Engineer: What surface of the Synchytrium transcription factor Pcc1 does this nanobody cover?

Target: MTSNASLPYKAELHIPFPTSRQAHIARTVLQVDKDPRPSESNKELAVLDGNVLHVIYRANSLKLARAAVNGFMDHVILVIQTLESFDDEAAI

Starting binder: QVQLVESGGGLVQAGGSLRLSCAASGFSVSNAINAWYRQAPGKEREWVAAILGGDGLIKYADSVKGRFTISRDNAKNTVYLQMNSLKPEDTAVYYCYVLGPSRYWGQGTQVTVSA

Modelled complex:
């Protein structure tokens, strides 16, 4: 059984990280951000191929799917910026 | 409502110690990126120490390794920075940083190390 019949709009993202550890840290941080209306949208996060954050968003409208992806990418940028601030002293 | 409240700053002589606390409310620190940054007068804010996610990987800036210890008490939802062997160069405003559901900064606490 899949929920994609009630949430027909899908966005899929593949976000490569320099290391598996960074990808897993990113997944943990980004997963705590709850779907605001789970009957209208949801997200699934996994780390694939060791270092690629795989994201599937599903939503009941194209407008909501676009807004969800935009908000998620803003958070991804914050995670990347934060991890990069540590690289001046040590690699992650 | 999310808040981060730093405490524990002050004036201390070189070689002394201080312990900074960052108490969080409105979200859990346990799976977040938790860090301390500092900003000295006339300088850009710089990273000092971090705990990376729920696995608790800890990283330190080279300038503080062996002298500073970051820790997290999940039951008190609080992050600490133990600062030993303080140097005048450590004088700065220290900021708690948490990246969880969003990015949060504390108000900053002044640490002044006199020669």
């Amino acid at each position: 059984m899949t929920s994609n019949a009630s949430l027909p709009y899908k966005a899929e993202l593949h976000i490569p990280f320099p290391t598996s550890r960074q990808a897993h840290i990113a997944r943990t941080v980004l997963q705590v951000d709850k779907d605001p209306r789970p009957s209208e949208s949801n997200k699934e996060l996994a780390v694939l191929d060791g270092n690629v954050l795989h994201v599937i968003y599903r939503a009941n409208s194209l407008k909501l799917a676009r807004a969800a992806v935009n908000g998620f990418m803003d958070h991804v940028i914050l995670v990347i910026q934060t991890l990069e601030s540590f690289d001046d002293e040590a690699a992650i | 409502q999310v808040q981060l409240v730093e405490s524990g700053g002050g004036l201390v002589q070189a070689g002394g110690s201080l312990r900074l606390s960052c108490a969080a409310s409105g979200f859990s620190v346990s799976n977040a990126i938790n860090a301390w940054y500092r900003q000295a007068p006339g300088k850009e804010r710089e990273w000092v120490a971090a705990i990376l996610g729920g696995d608790g990987l800890i990283k330190y800036a080279d300038s503080v390794k062996g002298r500073f210890t970051i820790s997290r008490d999940n039951a008190k939802n609080t992050v600490y920075l133990q600062m030993n062997s303080l140097k005048p160069e450590d004088t700065a405003v220290y900021y708690c940083y948490v990246l969880g559901p969003s990015r949060y900064w504390g108000q900053g606490t002044q640490v002044t190390v006199s020669a």

Analyst: A mostly helical, largely nonpolar face that includes target I25, V29, L78, V79, T82, L83 and F86. Every structure and binding outcome here is computed, and none is measured. Numbering is sequential along each chain, with no antibody scheme. Each step is compared with the template, the best design so far.

Engineer: Binder I33 touches target I25, V29, T82, L83 and F86, while binder L52 touches target I25, F86 and I92. In what direction, if any, would I33V with L52F move binding?

Analyst: Sharply downward, in the prediction. No reliable pose emerges, and this step cannot separate the smaller valine's effect from the larger phenylalanine's.

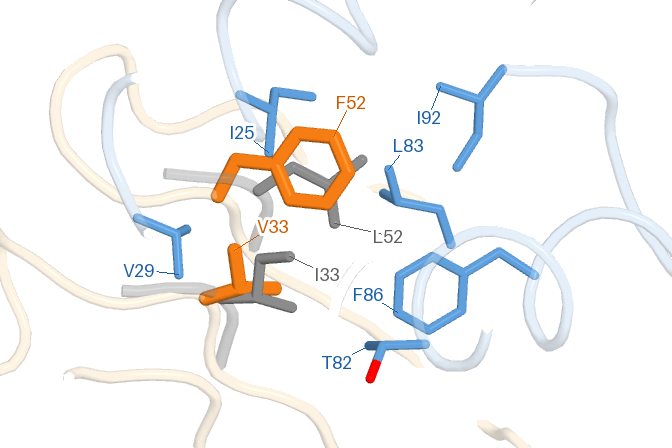
I33V and L52F overlaid on the template's pose near target I25, V29 and F86, with old side chains gray, new ones orange and target residues blue. Throughout, dashed lines are the polar contacts of just the one model drawn; the text goes by what most predictions agree on, which may be fewer bonds.

Engineer: Binder A50 rests on target F86, and binder R103 on target L78. Explain briefly how A50L with R103D changes binding.

Analyst: It erodes predicted binding severely, leaving the pose uncertain. Leucine may crowd target F86, or aspartate may be too short and polar for target L78.

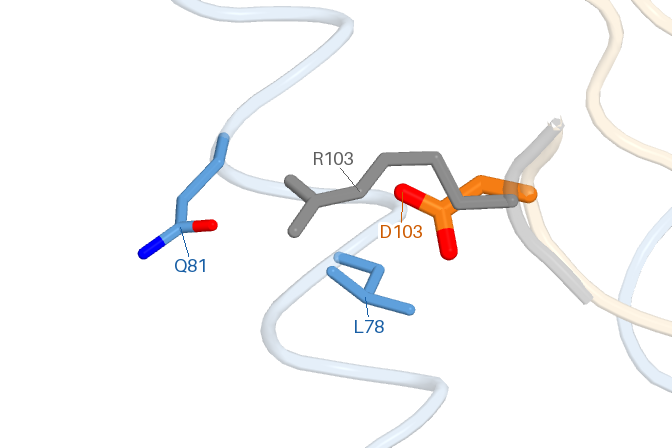
R103D overlaid on the template's pose near target L78 and Q81.

Engineer: Binder K59 hydrogen-bonds to the backbone of target A91. What would you anticipate from K59M?

Analyst: Essentially no predicted change, so the template stays. Methionine lies against target F86, while binder N31 loses target T28. New packing may offset what is lost.

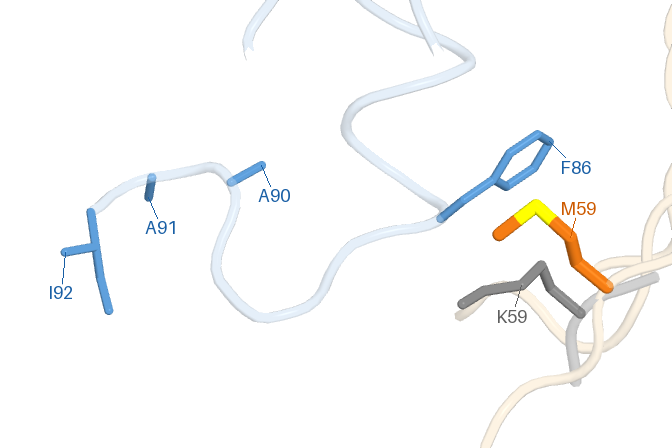
K59M beside target F86 and A91.

Engineer: Binder L99, in CDR3, contacts target L78 and V79. How would L99W change engagement?

Analyst: It greatly weakens modelled engagement, and the binder cannot be placed with confidence. The indole is probably too bulky for this spot against the helix.

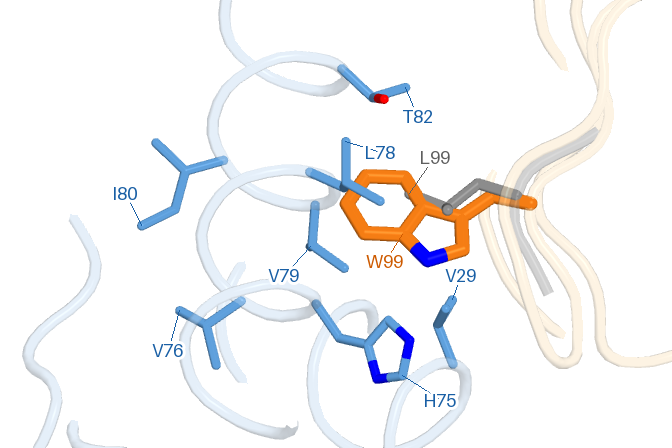
L99W overlaid on the template's pose near target L78, V79 and T82.

Engineer: Binder L52 meets target I25, F86 and I92, and binder Y97 touches and hydrogen-bonds to target T82. True or false: L52W with Y97F would favor binding over the template.

Analyst: False; it is predicted to disfavor binding. Added bulk or the missing hydroxyl could be responsible, but there is no dependable pose to consult.

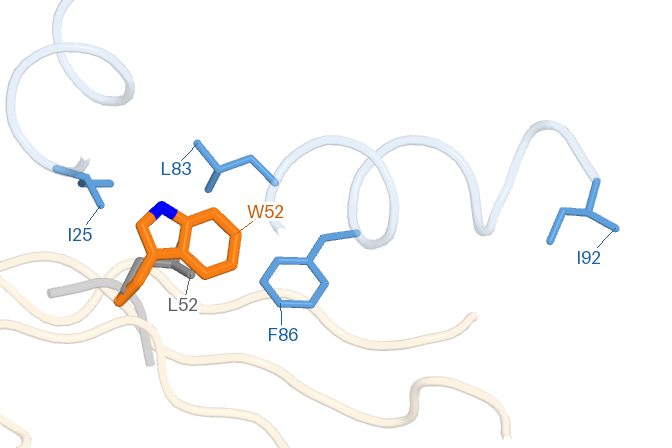
L52W beside target I25, L83 and F86.

Engineer: Binder I33 spans the patch around target V29 and F86, and binder K59 bonds to target A91. Which way would I33Y with K59I move binding?

Analyst: Steeply downward, as computed, with no settled pose. Since methionine is tolerated at binder position 59, crowding by tyrosine seems likelier, though neither replacement is isolated.

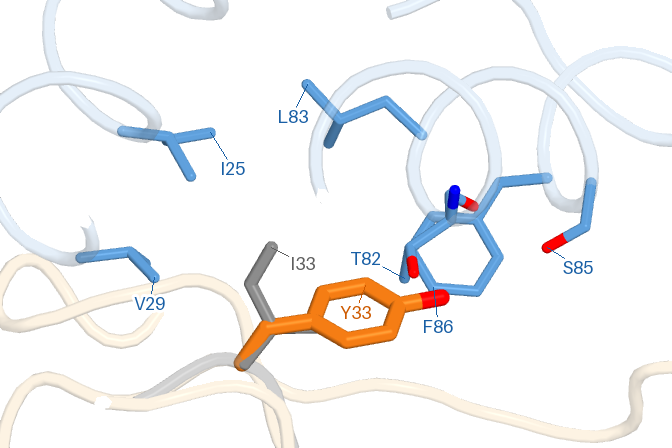
I33Y overlaid on the template's pose near target I25, V29 and F86.

Engineer: Binder N31, in CDR1, leans on target T28. What does N31Y do?

Analyst: It leaves predicted binding about as is, and is not kept. Tyrosine touches target V32 instead, apparently an even trade.

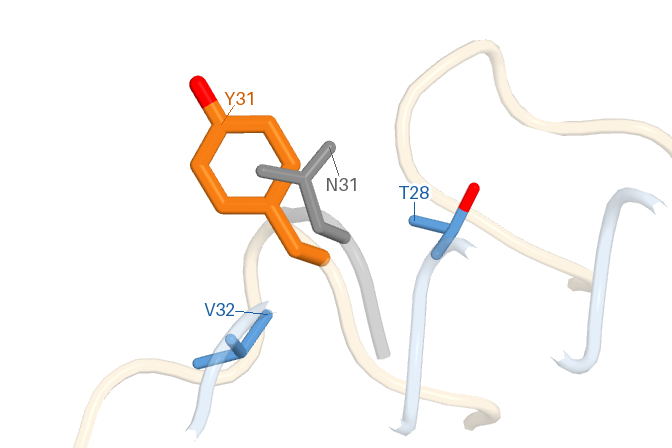
N31Y beside target T28 and V32.

Engineer: Binder L99 sits against target L78 and V79, and binder P101 against target V32. What would you expect from L99I with P101M?

Analyst: A large predicted decline. The pose is unreliable, so the cause is unclear: isoleucine branches nearer the backbone, and methionine removes proline's restraint on the loop.

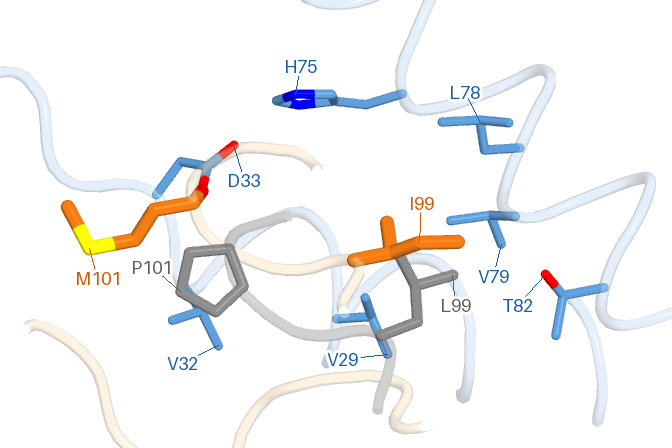
L99I and P101M beside target V32, L78 and V79.

Engineer: Binder G100 only grazes target V29 and V32, and binder P101 touches that same V32. How would G100P with P101V alter engagement?

Analyst: Modelled engagement becomes far weaker, with no trustworthy placement. Shifting the proline and losing glycine's flexibility may distort CDR3.

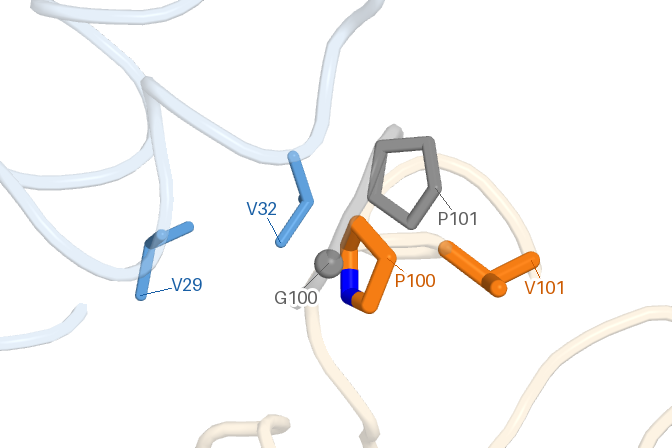
G100P and P101V overlaid on the template's pose near target V29 and V32.

Engineer: Binder S30 and G53 make no consistent contact, while binder L52 meets target I25, F86 and I92. True or false: S30E, L52F and G53A together would favor binding.

Analyst: True, by prediction, and this becomes the template. Binder F52 covers target I25, L83 and F86, binder A53 reaches target T28, and binder E30 still lacks a steady partner. Binder N31 also gains target V32, and binder P101 gains target D33 and H75. Broader packing may explain the gain, though no replacement earns it alone. With phenylalanine acceptable here, suspicion for the first step shifts toward I33V.

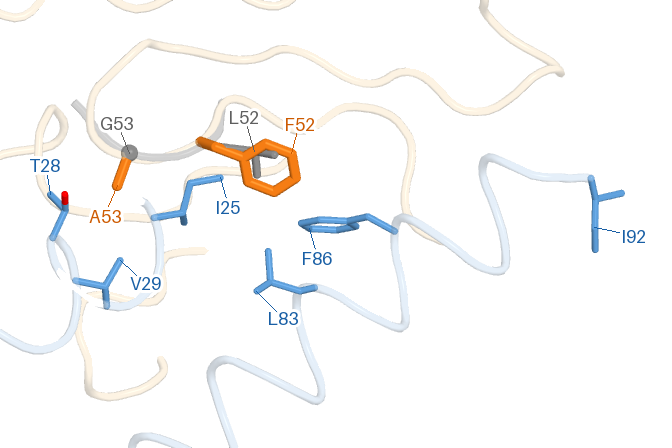
L52F and G53A beside target I25, T28, L83 and F86.

Engineer: Binder I33 now contacts target I25, V29, T82 and F86. In what direction would I33S move binding?

Analyst: Far downward, in the prediction, and no convincing pose remains. Small, polar serine presumably leaves this hydrophobic patch unfilled.

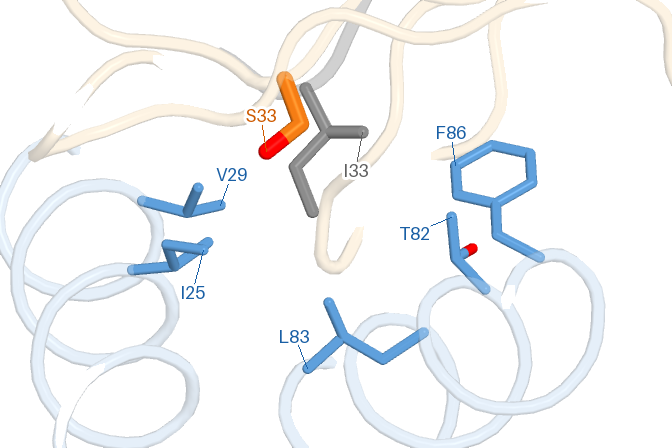
I33S overlaid on the template's pose near target I25, V29 and F86.

Engineer: Binder L99 lies against target L78, V79 and T82. Briefly, how does L99D change binding?

Analyst: It erodes computed binding. The binder adopts a different pose, where aspartate forms a salt bridge with target R27. The original nonpolar site probably cannot accommodate a charge.

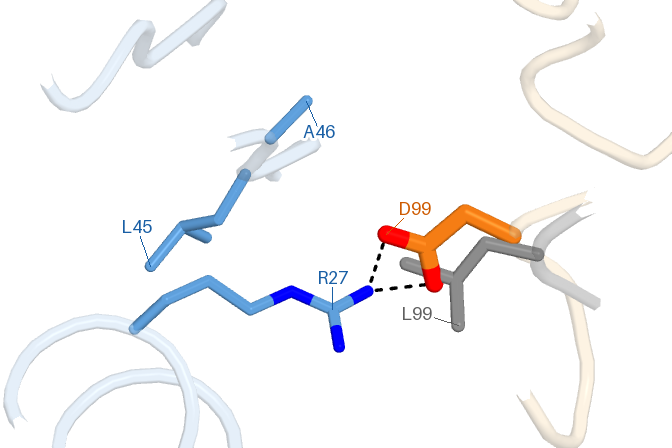
L99D near target R27, L45 and A46, with the old binder overlaid on the new pose.

Engineer: Binder P101 touches target V29, L30, D33 and H75. What outcome would you anticipate for P101Y?

Analyst: A predicted decline. Tyrosine keeps target L30, D33 and H75 and adds a backbone hydrogen bond to that histidine, but loses target V29. Proline's compact, rigid ring may matter more than the added bond.

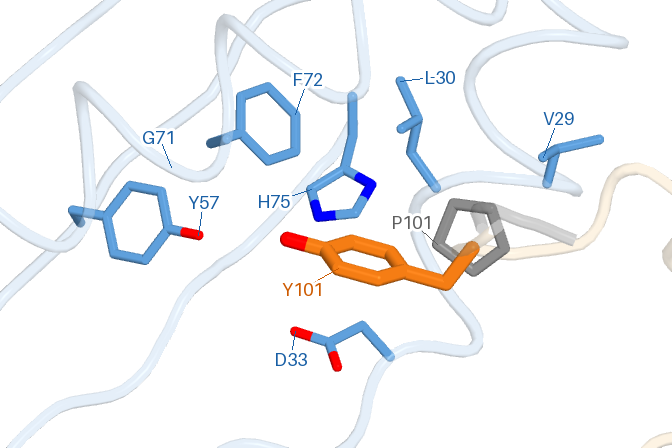
P101Y beside target V29, L30, D33 and H75.

Engineer: Starting from those same proline contacts, how would P101L change engagement?

Analyst: It weakens modelled engagement. Leucine touches target V32 and D33, and both it and binder G100 make backbone hydrogen bonds to target H75. Packing against target V29 and L30 disappears, again suggesting that proline fits better.

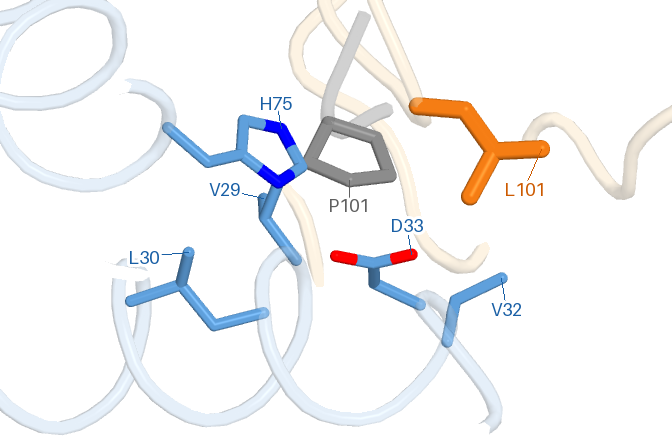
P101L beside target V32, D33 and H75.

Engineer: Binder A50 touches target F86, binder G54 skims target T28, and binder K59 now forms a salt bridge with target D87. True or false: A50V, G54I and K59R together would favor binding.

Analyst: False; they are expected to disfavor it. Valine and arginine keep the old partners, and isoleucine settles on target T28. However, binder N31, A53 and Y97 lose their packing against target V32, T28 and T82, respectively. The added bulk may nudge these residues out of place.

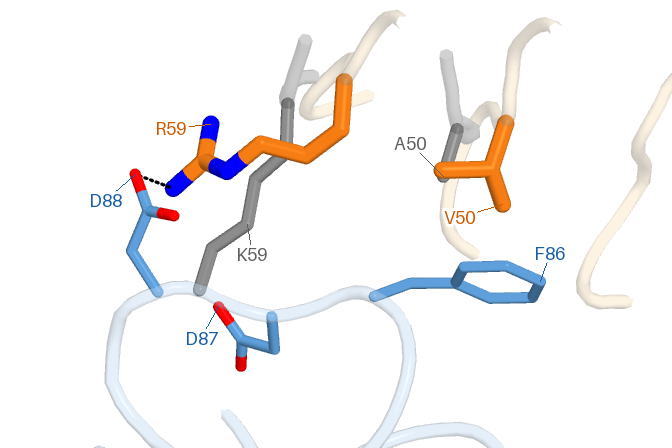
K59R and A50V beside target F86 and D87.

Engineer: Binder Y97 rests on target T82 and hydrogen-bonds to it. Which way, if any, would Y97M move binding?

Analyst: Upward, as predicted, making this the template. Methionine only brushes target T82 and F86. Binder I33 trades target T82 for L83, and binder Y37 loses target F86. These contacts do not explain the gain, though a slimmer, flexible side chain might let the surfaces settle together.

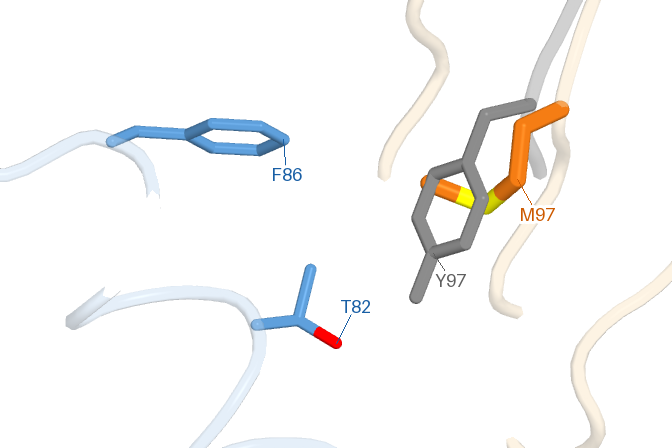
Y97M beside target T82 and F86.

Engineer: Binder M97 lightly touches target T82 and F86, and binder L99 covers target L78, V79 and T82. Explain briefly what M97F with L99I does.

Analyst: It erodes predicted binding heavily. Phenylalanine scarcely reaches target T82, and isoleucine misses target V79. Binder P101 loses target D33 and H75, and binder S102 loses its hydrogen bond to that histidine. Binder G100 gains a backbone bond there, and binder I33 regains target T82, apparently without compensating. Both steps containing L99I fare very poorly, hinting that leucine's shape matters, but neither isolates it.

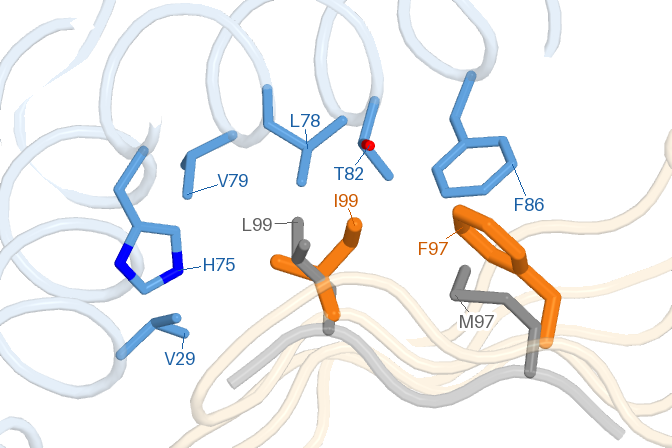
L99I and M97F beside target L78, V79 and T82.

Engineer: Binder F52 contacts target I25, L83 and F86, and binder L57 contacts target R21. How would F52L with L57F change engagement?

Analyst: It strengthens modelled engagement, and both replacements are kept. Each retains the same partners, so the contacts leave the cause open. The new ring may lie well against target R21, as aromatic rings often do with arginine, but its contribution is not isolated.

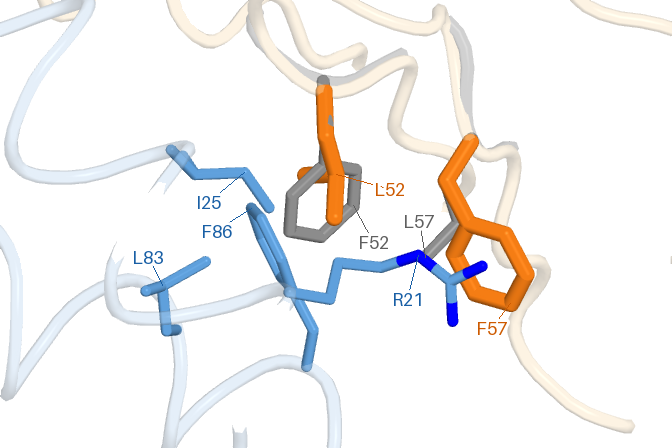
F52L and L57F beside target R21, I25, L83 and F86.

Engineer: Which design ranks best overall?

Analyst: The one carrying S30E, G53A, L57F and Y97M, with leucine back at position 52. It has a confidently modelled interface and is predicted to bind far better than the start.

Final binder: QVQLVESGGGLVQAGGSLRLSCAASGFSVENAINAWYRQAPGKEREWVAAILAGDGFIKYADSVKGRFTISRDNAKNTVYLQMNSLKPEDTAVYYCMVLGPSRYWGQGTQVTVSA

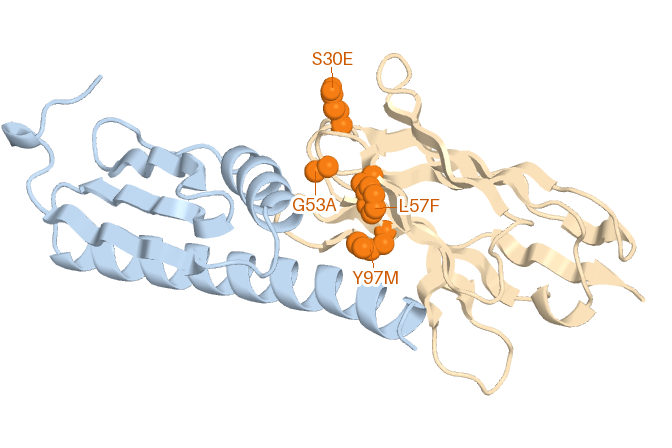
The whole final complex, with the target pale blue, the binder pale orange and side chains that differ from the start as orange spheres.

Engineer: What does this target want from a binder?

Analyst: The predictions favor closely fitted hydrophobic side chains on its helices. The clearest cases are binder I33 against target I25, V29, L83 and F86, binder L99 against target L78, V79 and T82, and binder P101 against target L30, D33 and H75. Binder A35, W47, A50 and L52 surround target F86, with phenylalanine also workable at 52. At binder position 97, methionine is preferred to tyrosine despite the lost hydrogen bond.

Around that core, the favored design places binder A53 on target T28 and binder F57 on target R21, although both arrive with other replacements. Binder D55 and K59 form salt bridges with target R21 and D87, respectively, and binder R103 touches target L78 and hydrogen-bonds to target T82. Binder positions 31 and 59 each tolerate a replacement in the starting design.

The predictions argue against a small polar residue at binder position 33, a negative charge or a very large ring at 99, and giving up proline at 101, even for extra hydrogen bonds.